Mutational analysis of a minibinder against prefoldin subunit alpha

The target is prefoldin subunit alpha from Micrarchaeota archaeon.

Target sequence: MKQEEILAHARMYSQQKQAVEKEVEKLSVSLMELRNSVKTVEELEENAGLVPIGGGAFVHADLHKEKVVIPIGSGYAKEYTPKDADKEISKRIELTENALKKMRGELGKIDEQMARLEKEYRALKKE

Starting binder sequence: PTLEELVSQISSEDVKQFVRNVYAIFQAEKDKKKRKGLRASLRIHLASQGVSPLLIMEIVSKFQ

Co-folded model of the target and the binder:
């Protein structure tokens, strides 16, 4: 393989790696948001809410926990009981964890290809 | 990290003060249900203000 071919392939894998790394970061943030959300649903209590009203002030509030509204796509949302909301959010956590595992596996394959190209480049320079 | 070190990472002074005010109320509160509600209110407001999910988790961990 000629030097220019090795460098072109390395550039392609570097660009692919950056794209996968961006998606991994996005999924990681989403996962933490989902984990915070399920904890909020689990810890909602009547007569224990605080709502900020600006200027450092806030009011006591009753947070009714009978229904939780969760977006379901395309600008629509659905009402869930707290139990069903926990199940739905937990399902989304599992899907996000699986997607992260898949993306990290892709990074590993890209790293293997870049390592192969580095070996080829070093072998070419020994000539 | 201390609570103040975490609060210092928040850009809004109003949000910093909200966290400090809730912490003072939380430390005086003995009822476990009310303490849970204070944690939930904290998560709701910090998320609404765009605080990073990791920072939210770290801040709330100090409300035990």
């Amino acid at each position: 393989m000629k030097q220019e071919e090795i460098l072109a392939h390395a550039r392609m894998y570097s660009q692919q790696k950056q794209a996968v790394e961006k998606e991994v970061e996005k999924l990681s943030v989403s996962l933490m948001e989902l984990r915070n959300s399920v904890k909020t649903v689990e810890e909602l209590e009547e007569n224990a809410g605080l709502v900020p009203i600006g200027g450092g002030a806030f009011v006591h509030a009753d947070l009714h926990k009978e229904k939780v509204v969760i977006p379901i796509g395309s600008g629509y949302a659905k009402e869930y009981t707290p139990k069903d909301a926990d199940k739905e959010i937990s399902k989304r956590i599992e899907l996000t964890e699986n997607a992260l595992k898949k993306m990290r596996g892709e990074l590993g394959k890209i790293d293997e290809q870049m390592a192969r190209l580095e070996k080829e480049y070093r072998a070419l320079k020994k000539e | 990290p201390t609570l103040e070190e975490l609060v210092s990472q928040i850009s809004s002074e109003d949000v910093k003060q909200f966290v400090r005010n809730v912490y003072a109320i939380f430390q005086a509160e003995k009822d476990k249900k009310k303490r849970k509600g204070l944690r939930a209110s904290l998560r709701i407001h910090l998320a609404s203000q765009g605080v990073s999910p990791l920072l939210i988790m770290e801040i709330v961990s100090k409300f035990q």

All structures and binding outcomes described here are computed, not measured.

R39D yields a binder that is predicted to grip the target far less firmly than the starting design. Binder R39, in helix 3, forms a salt bridge with target E43, and the variant cannot be placed reliably on the target. Aspartate probably turns that attraction into repulsion. The starting design remains the parent sequence, on which the next variant is built.

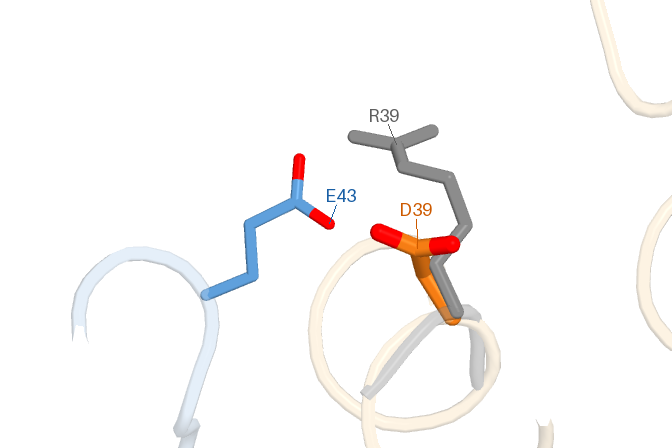
R39D overlaid on the parent pose near target E43, with the old side chain gray, the new one orange and target residues blue. In every panel, a dashed line is a polar contact in that particular model; only those that persist from model to model count as bonds in the text.

It seems from the model that P53I is unfavorable to binding. Binder P53, in helix 4, rests against target V29, M32 and E33, and its backbone hydrogen-bonds to target N36. The variant's pose is uncertain, but proline's rigid ring may help hold this arrangement.

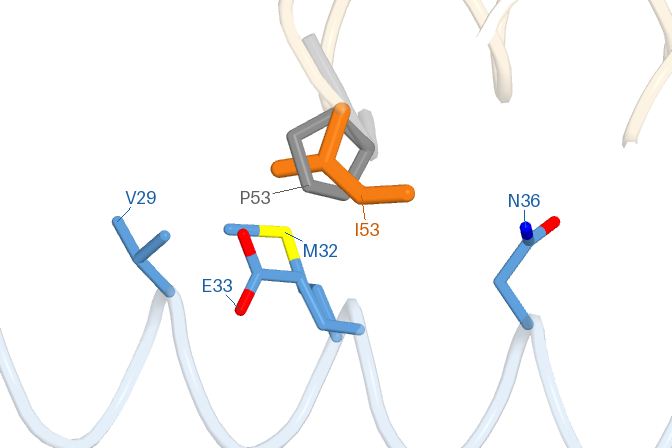
P53I with target V29, M32, E33 and N36.

Here R43M+H45Y lowers predicted binding. In helix 3, binder R43 contacts target K39 and T40 and pairs with E43, while binder H45 meets target P52. Methionine cannot keep the salt bridge, but no dependable pose emerges, and either mutation could be responsible.

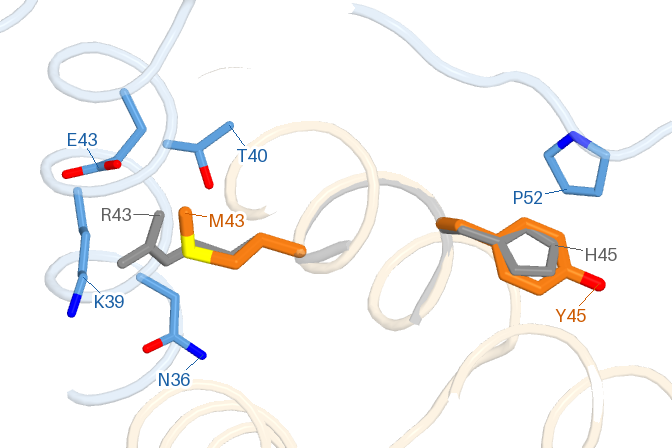
R43M+H45Y with target N36, K39, T40, E43 and P52.

What K36H+A40H produces is much weaker predicted binding. Both helix 3 positions originally touch target E43, and binder A40 also meets target L44. Lost positive charge or crowding by a histidine ring could be the cause, although the model settles on no clear pose.

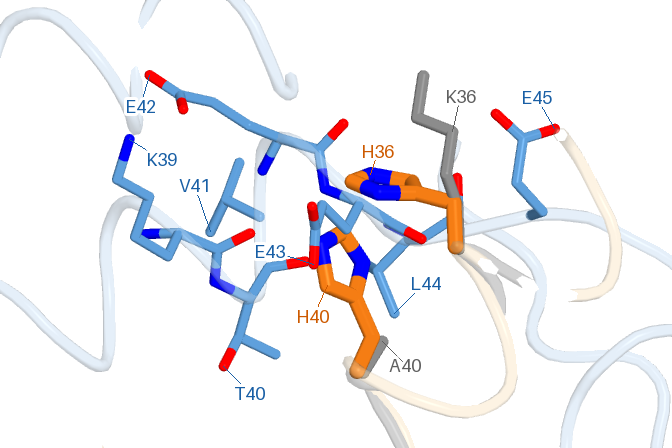
K36H+A40H overlaid on the parent pose beside target K39 through E45.

In silico, A40V+A47K should raise affinity for the target. In helix 3, valine keeps alanine's contacts with target E43 and L44 and adds T40, while lysine gives the previously idle position 47 a salt bridge to target E33. Binder K36 also gains contact with target E45, and binder R43 and I44 lose target T40. Closer packing and charge pairing may both contribute, and both mutations enter the parent sequence.

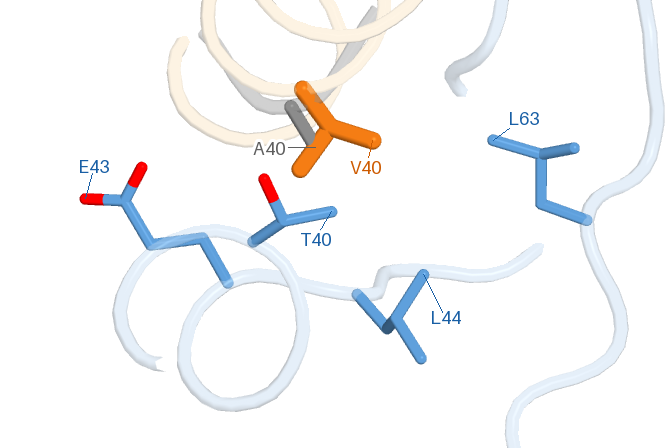
A40V with target T40, E43, L44 and L63.

For K36Y+I56A, the prediction is a large setback. Binder K36 lies against target E43 and forms a salt bridge with E45, whereas binder I56, in helix 4, only grazes target N36. The lost charge is a plausible cause, but the mutations are not separated and the variant has no reliable pose.

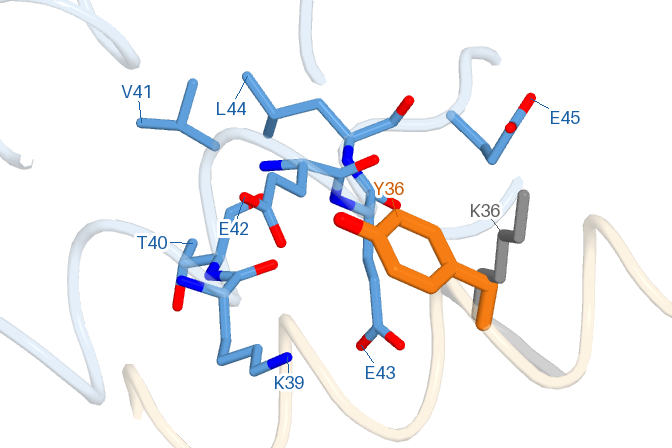
K36Y overlaid on the parent pose beside target K39 through E45.

M57W yields a binder that is expected to grip the target more firmly than the parent sequence. Methionine at this helix 4 position contacts target M32 and R35, and tryptophan keeps both while reaching K39. Its broad ring probably covers more of the nonpolar stretches of these long side chains. Binder I56 also settles against target N36, and M57W is carried forward.

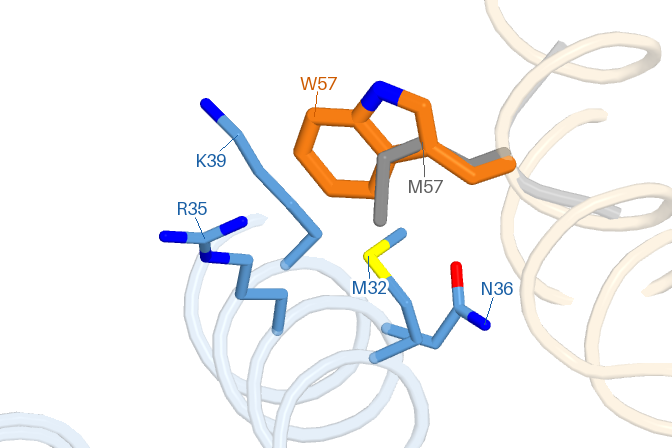
M57W with target M32, R35, N36 and K39.

It seems that K33Y+K47Y, placed in the parent sequence, is unfavorable to modelled binding. In helix 3, binder Y33 still touches target E45 but lacks lysine's hydrogen bond to the target E46 backbone, and binder Y47 only brushes target E33. The salt bridges from binder K47 and K36 both disappear, suggesting that aromatic rings are poor substitutes for positive charge along this acidic surface.

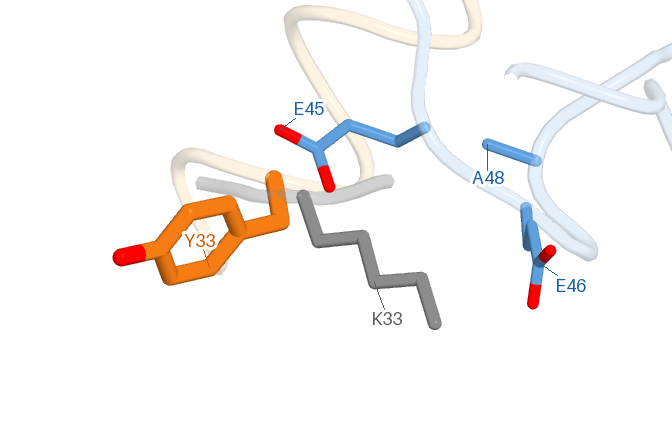
K33Y with target E45, E46 and A48.

Here K36Y+P53N sharply lowers predicted binding. Binder Y36 stays against target E43 and E45 without the salt bridge. Binder N53 keeps the backbone hydrogen bond to target N36 but loses V29, and binder R39 loses its packing against target E43. Either mutation may contribute, since both positions also changed in earlier setbacks.

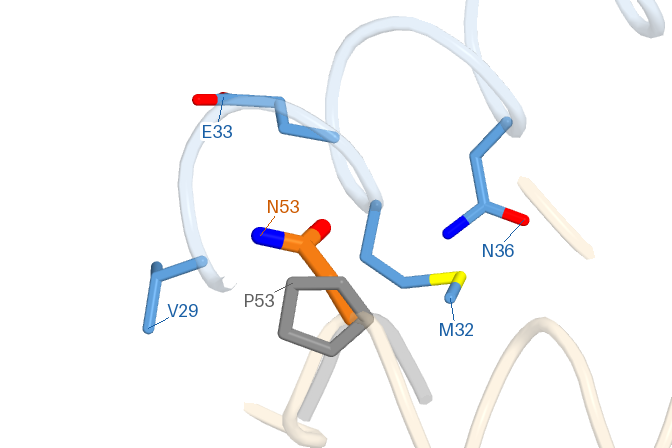
P53N with target V29, M32, E33 and N36.

What G37I produces in the model is weaker binding. Binder G37, in helix 3, makes only glancing contact with target E43, A48 and G49, whereas isoleucine sits against A48 and G49. The added packing does not explain the decline, though the site may be too tight for a branched side chain.

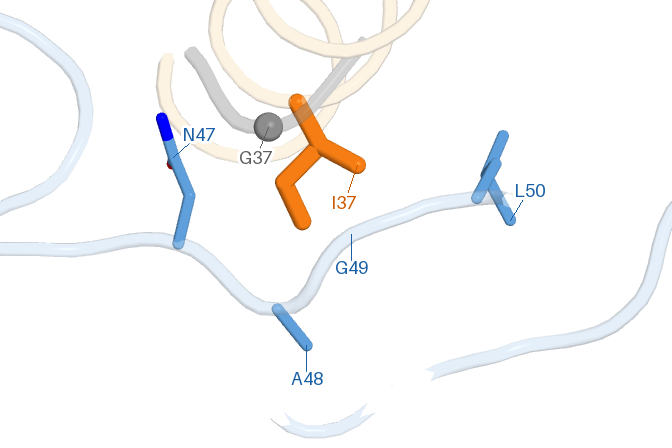
G37I with target N47, A48, G49 and L50.

In silico, R39L+K47E should greatly lower affinity. The mutations remove the salt bridges to target E43 and E33, leaving binder L39 in marginal contact with target E43 and binder E47 with target N36. Binder K36 also loses its bridge to target E45, and binder V22 leaves target F58. Helix 3 probably no longer complements the target's negative charge.

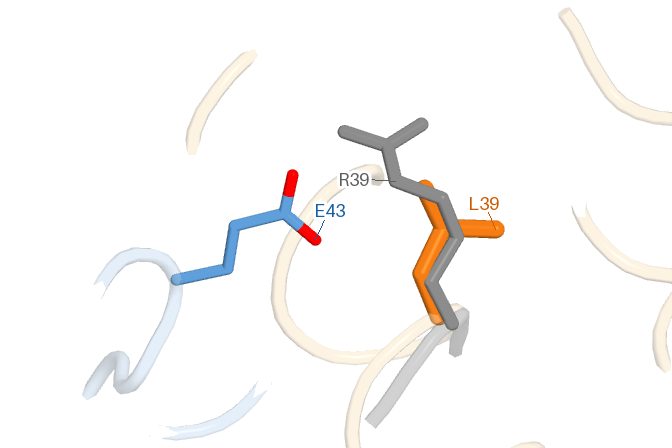
R39L with target E43.

For L54I, the prediction is a neutral change. Leucine at this helix 4 position hardly reaches target M32, while isoleucine lies against it. Binder P53 and W57 already contact that methionine, so there may be little left to gain, and the mutation is not kept.

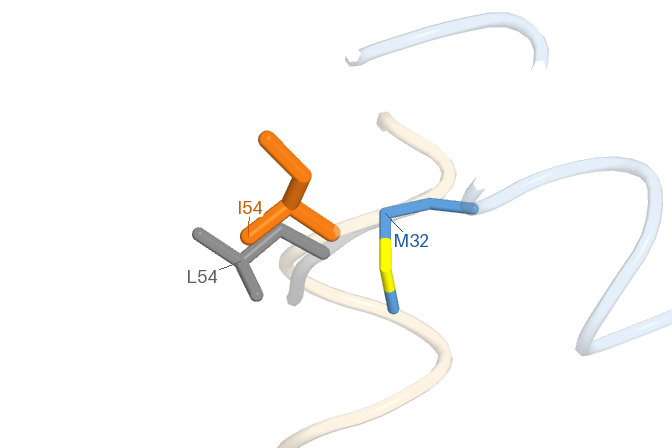
L54I with target M32.

L38K yields a binder that is predicted to hold the target more firmly. In helix 3, leucine's packing against target L50 gives way to lysine's faint contact with A48 and L50. In helix 2, binder Q17 gains contact with target G56, binder N21 regains a hydrogen bond to the G56 backbone, and binder V22 meets target L50. A small repositioning or the added positive charge could account for the gain. L38K joins the parent sequence.

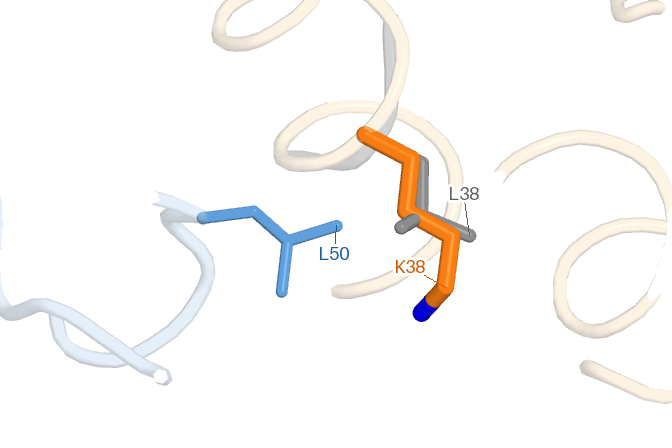
L38K with target L50.

It seems that K33D+R39V is strongly unfavorable to computed binding. Binder D33 puts a negative charge beside target E45, and binder V39 gives up the salt bridge to target E43, which it scarcely reaches. Binder K36 also loses target E45, although binder K38 gains packing against target L50. Repulsion and lost charge pairing probably act together.

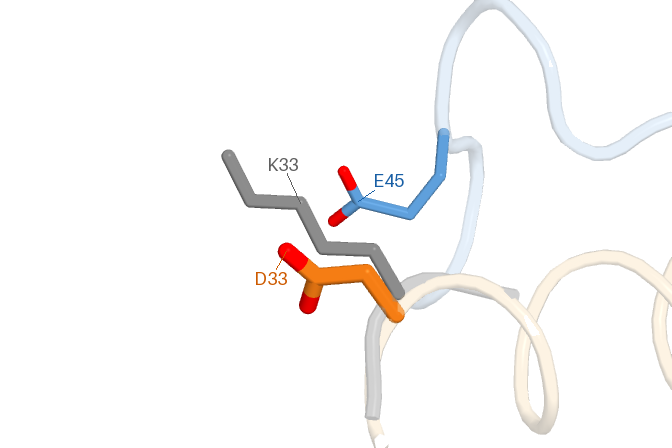
K33D with target E45.

Here D14N keeps predicted binding steady and is not retained. Binder D14, in helix 2, only skims target G55, and asparagine makes no lasting contact. The helix 2 contacts gained with L38K disappear at no evident cost, so they may not explain that earlier improvement.

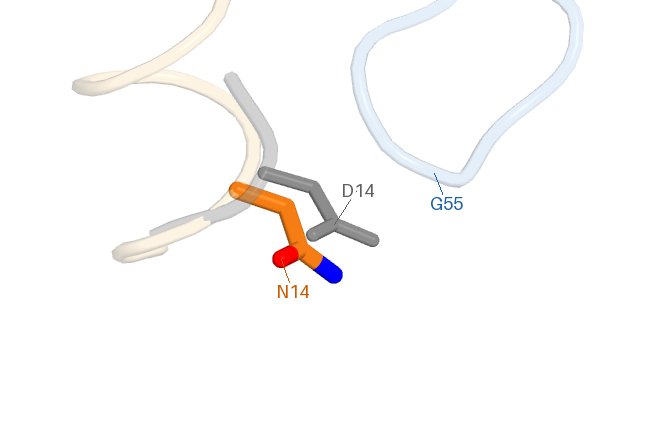
D14N with target G55.

What R39D produces in the current parent sequence is, again, far weaker predicted binding. Aspartate cannot replace arginine's salt bridge to target E43, and no trustworthy pose is found. The accumulated mutations apparently cannot offset a charge reversal here.

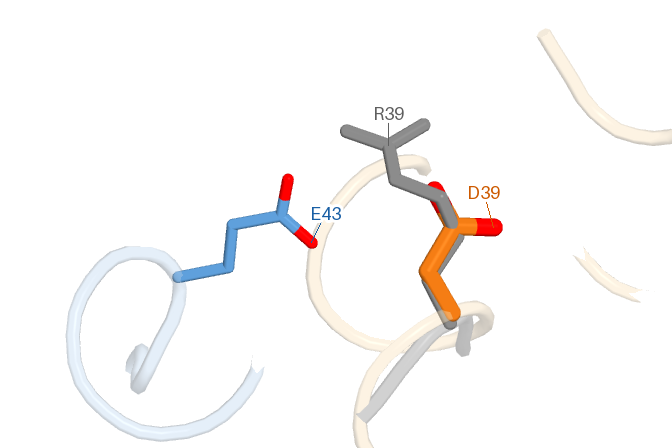
R39D with target E43.

The best design carries L38K+A40V+A47K+M57W. It is predicted to bind far better than the starting design, and its interface is modelled with confidence.

Final binder sequence: PTLEELVSQISSEDVKQFVRNVYAIFQAEKDKKKRKGKRVSLRIHLKSQGVSPLLIWEIVSKFQ

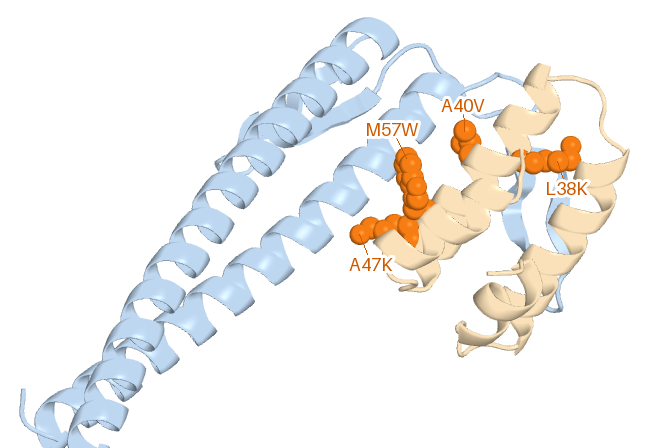
The final complex, with the target pale blue, the binder pale orange and the side chains that differ from the start as orange spheres.

The predictions favor a positively charged helix 3 facing the target's glutamates. Binder R39 and R43 pair with target E43, binder K36 pairs with target E45 with binder K33 alongside, and binder K47 pairs with target E33. Of these, only R39 is mutated alone, so the evidence for the others comes from combined mutations. On the same helix, the model prefers lysine to leucine at 38, glycine to isoleucine at 37, and valine at 40 when introduced together with K47.

On helix 4, the predictions favor proline at 53, against target V29, M32 and E33, and a large aromatic side chain at 57, across target M32, R35 and K39. Binder F18, V22 and I25 cover the nonpolar patch of target L50, P52 and F58, and binder N21 and S41 hydrogen-bond to the target backbone, although none of these positions is varied. The changes to avoid, according to the model, are acidic or neutral replacements for the basic residues facing the glutamates, added bulk at binder position 37, and loss of binder P53.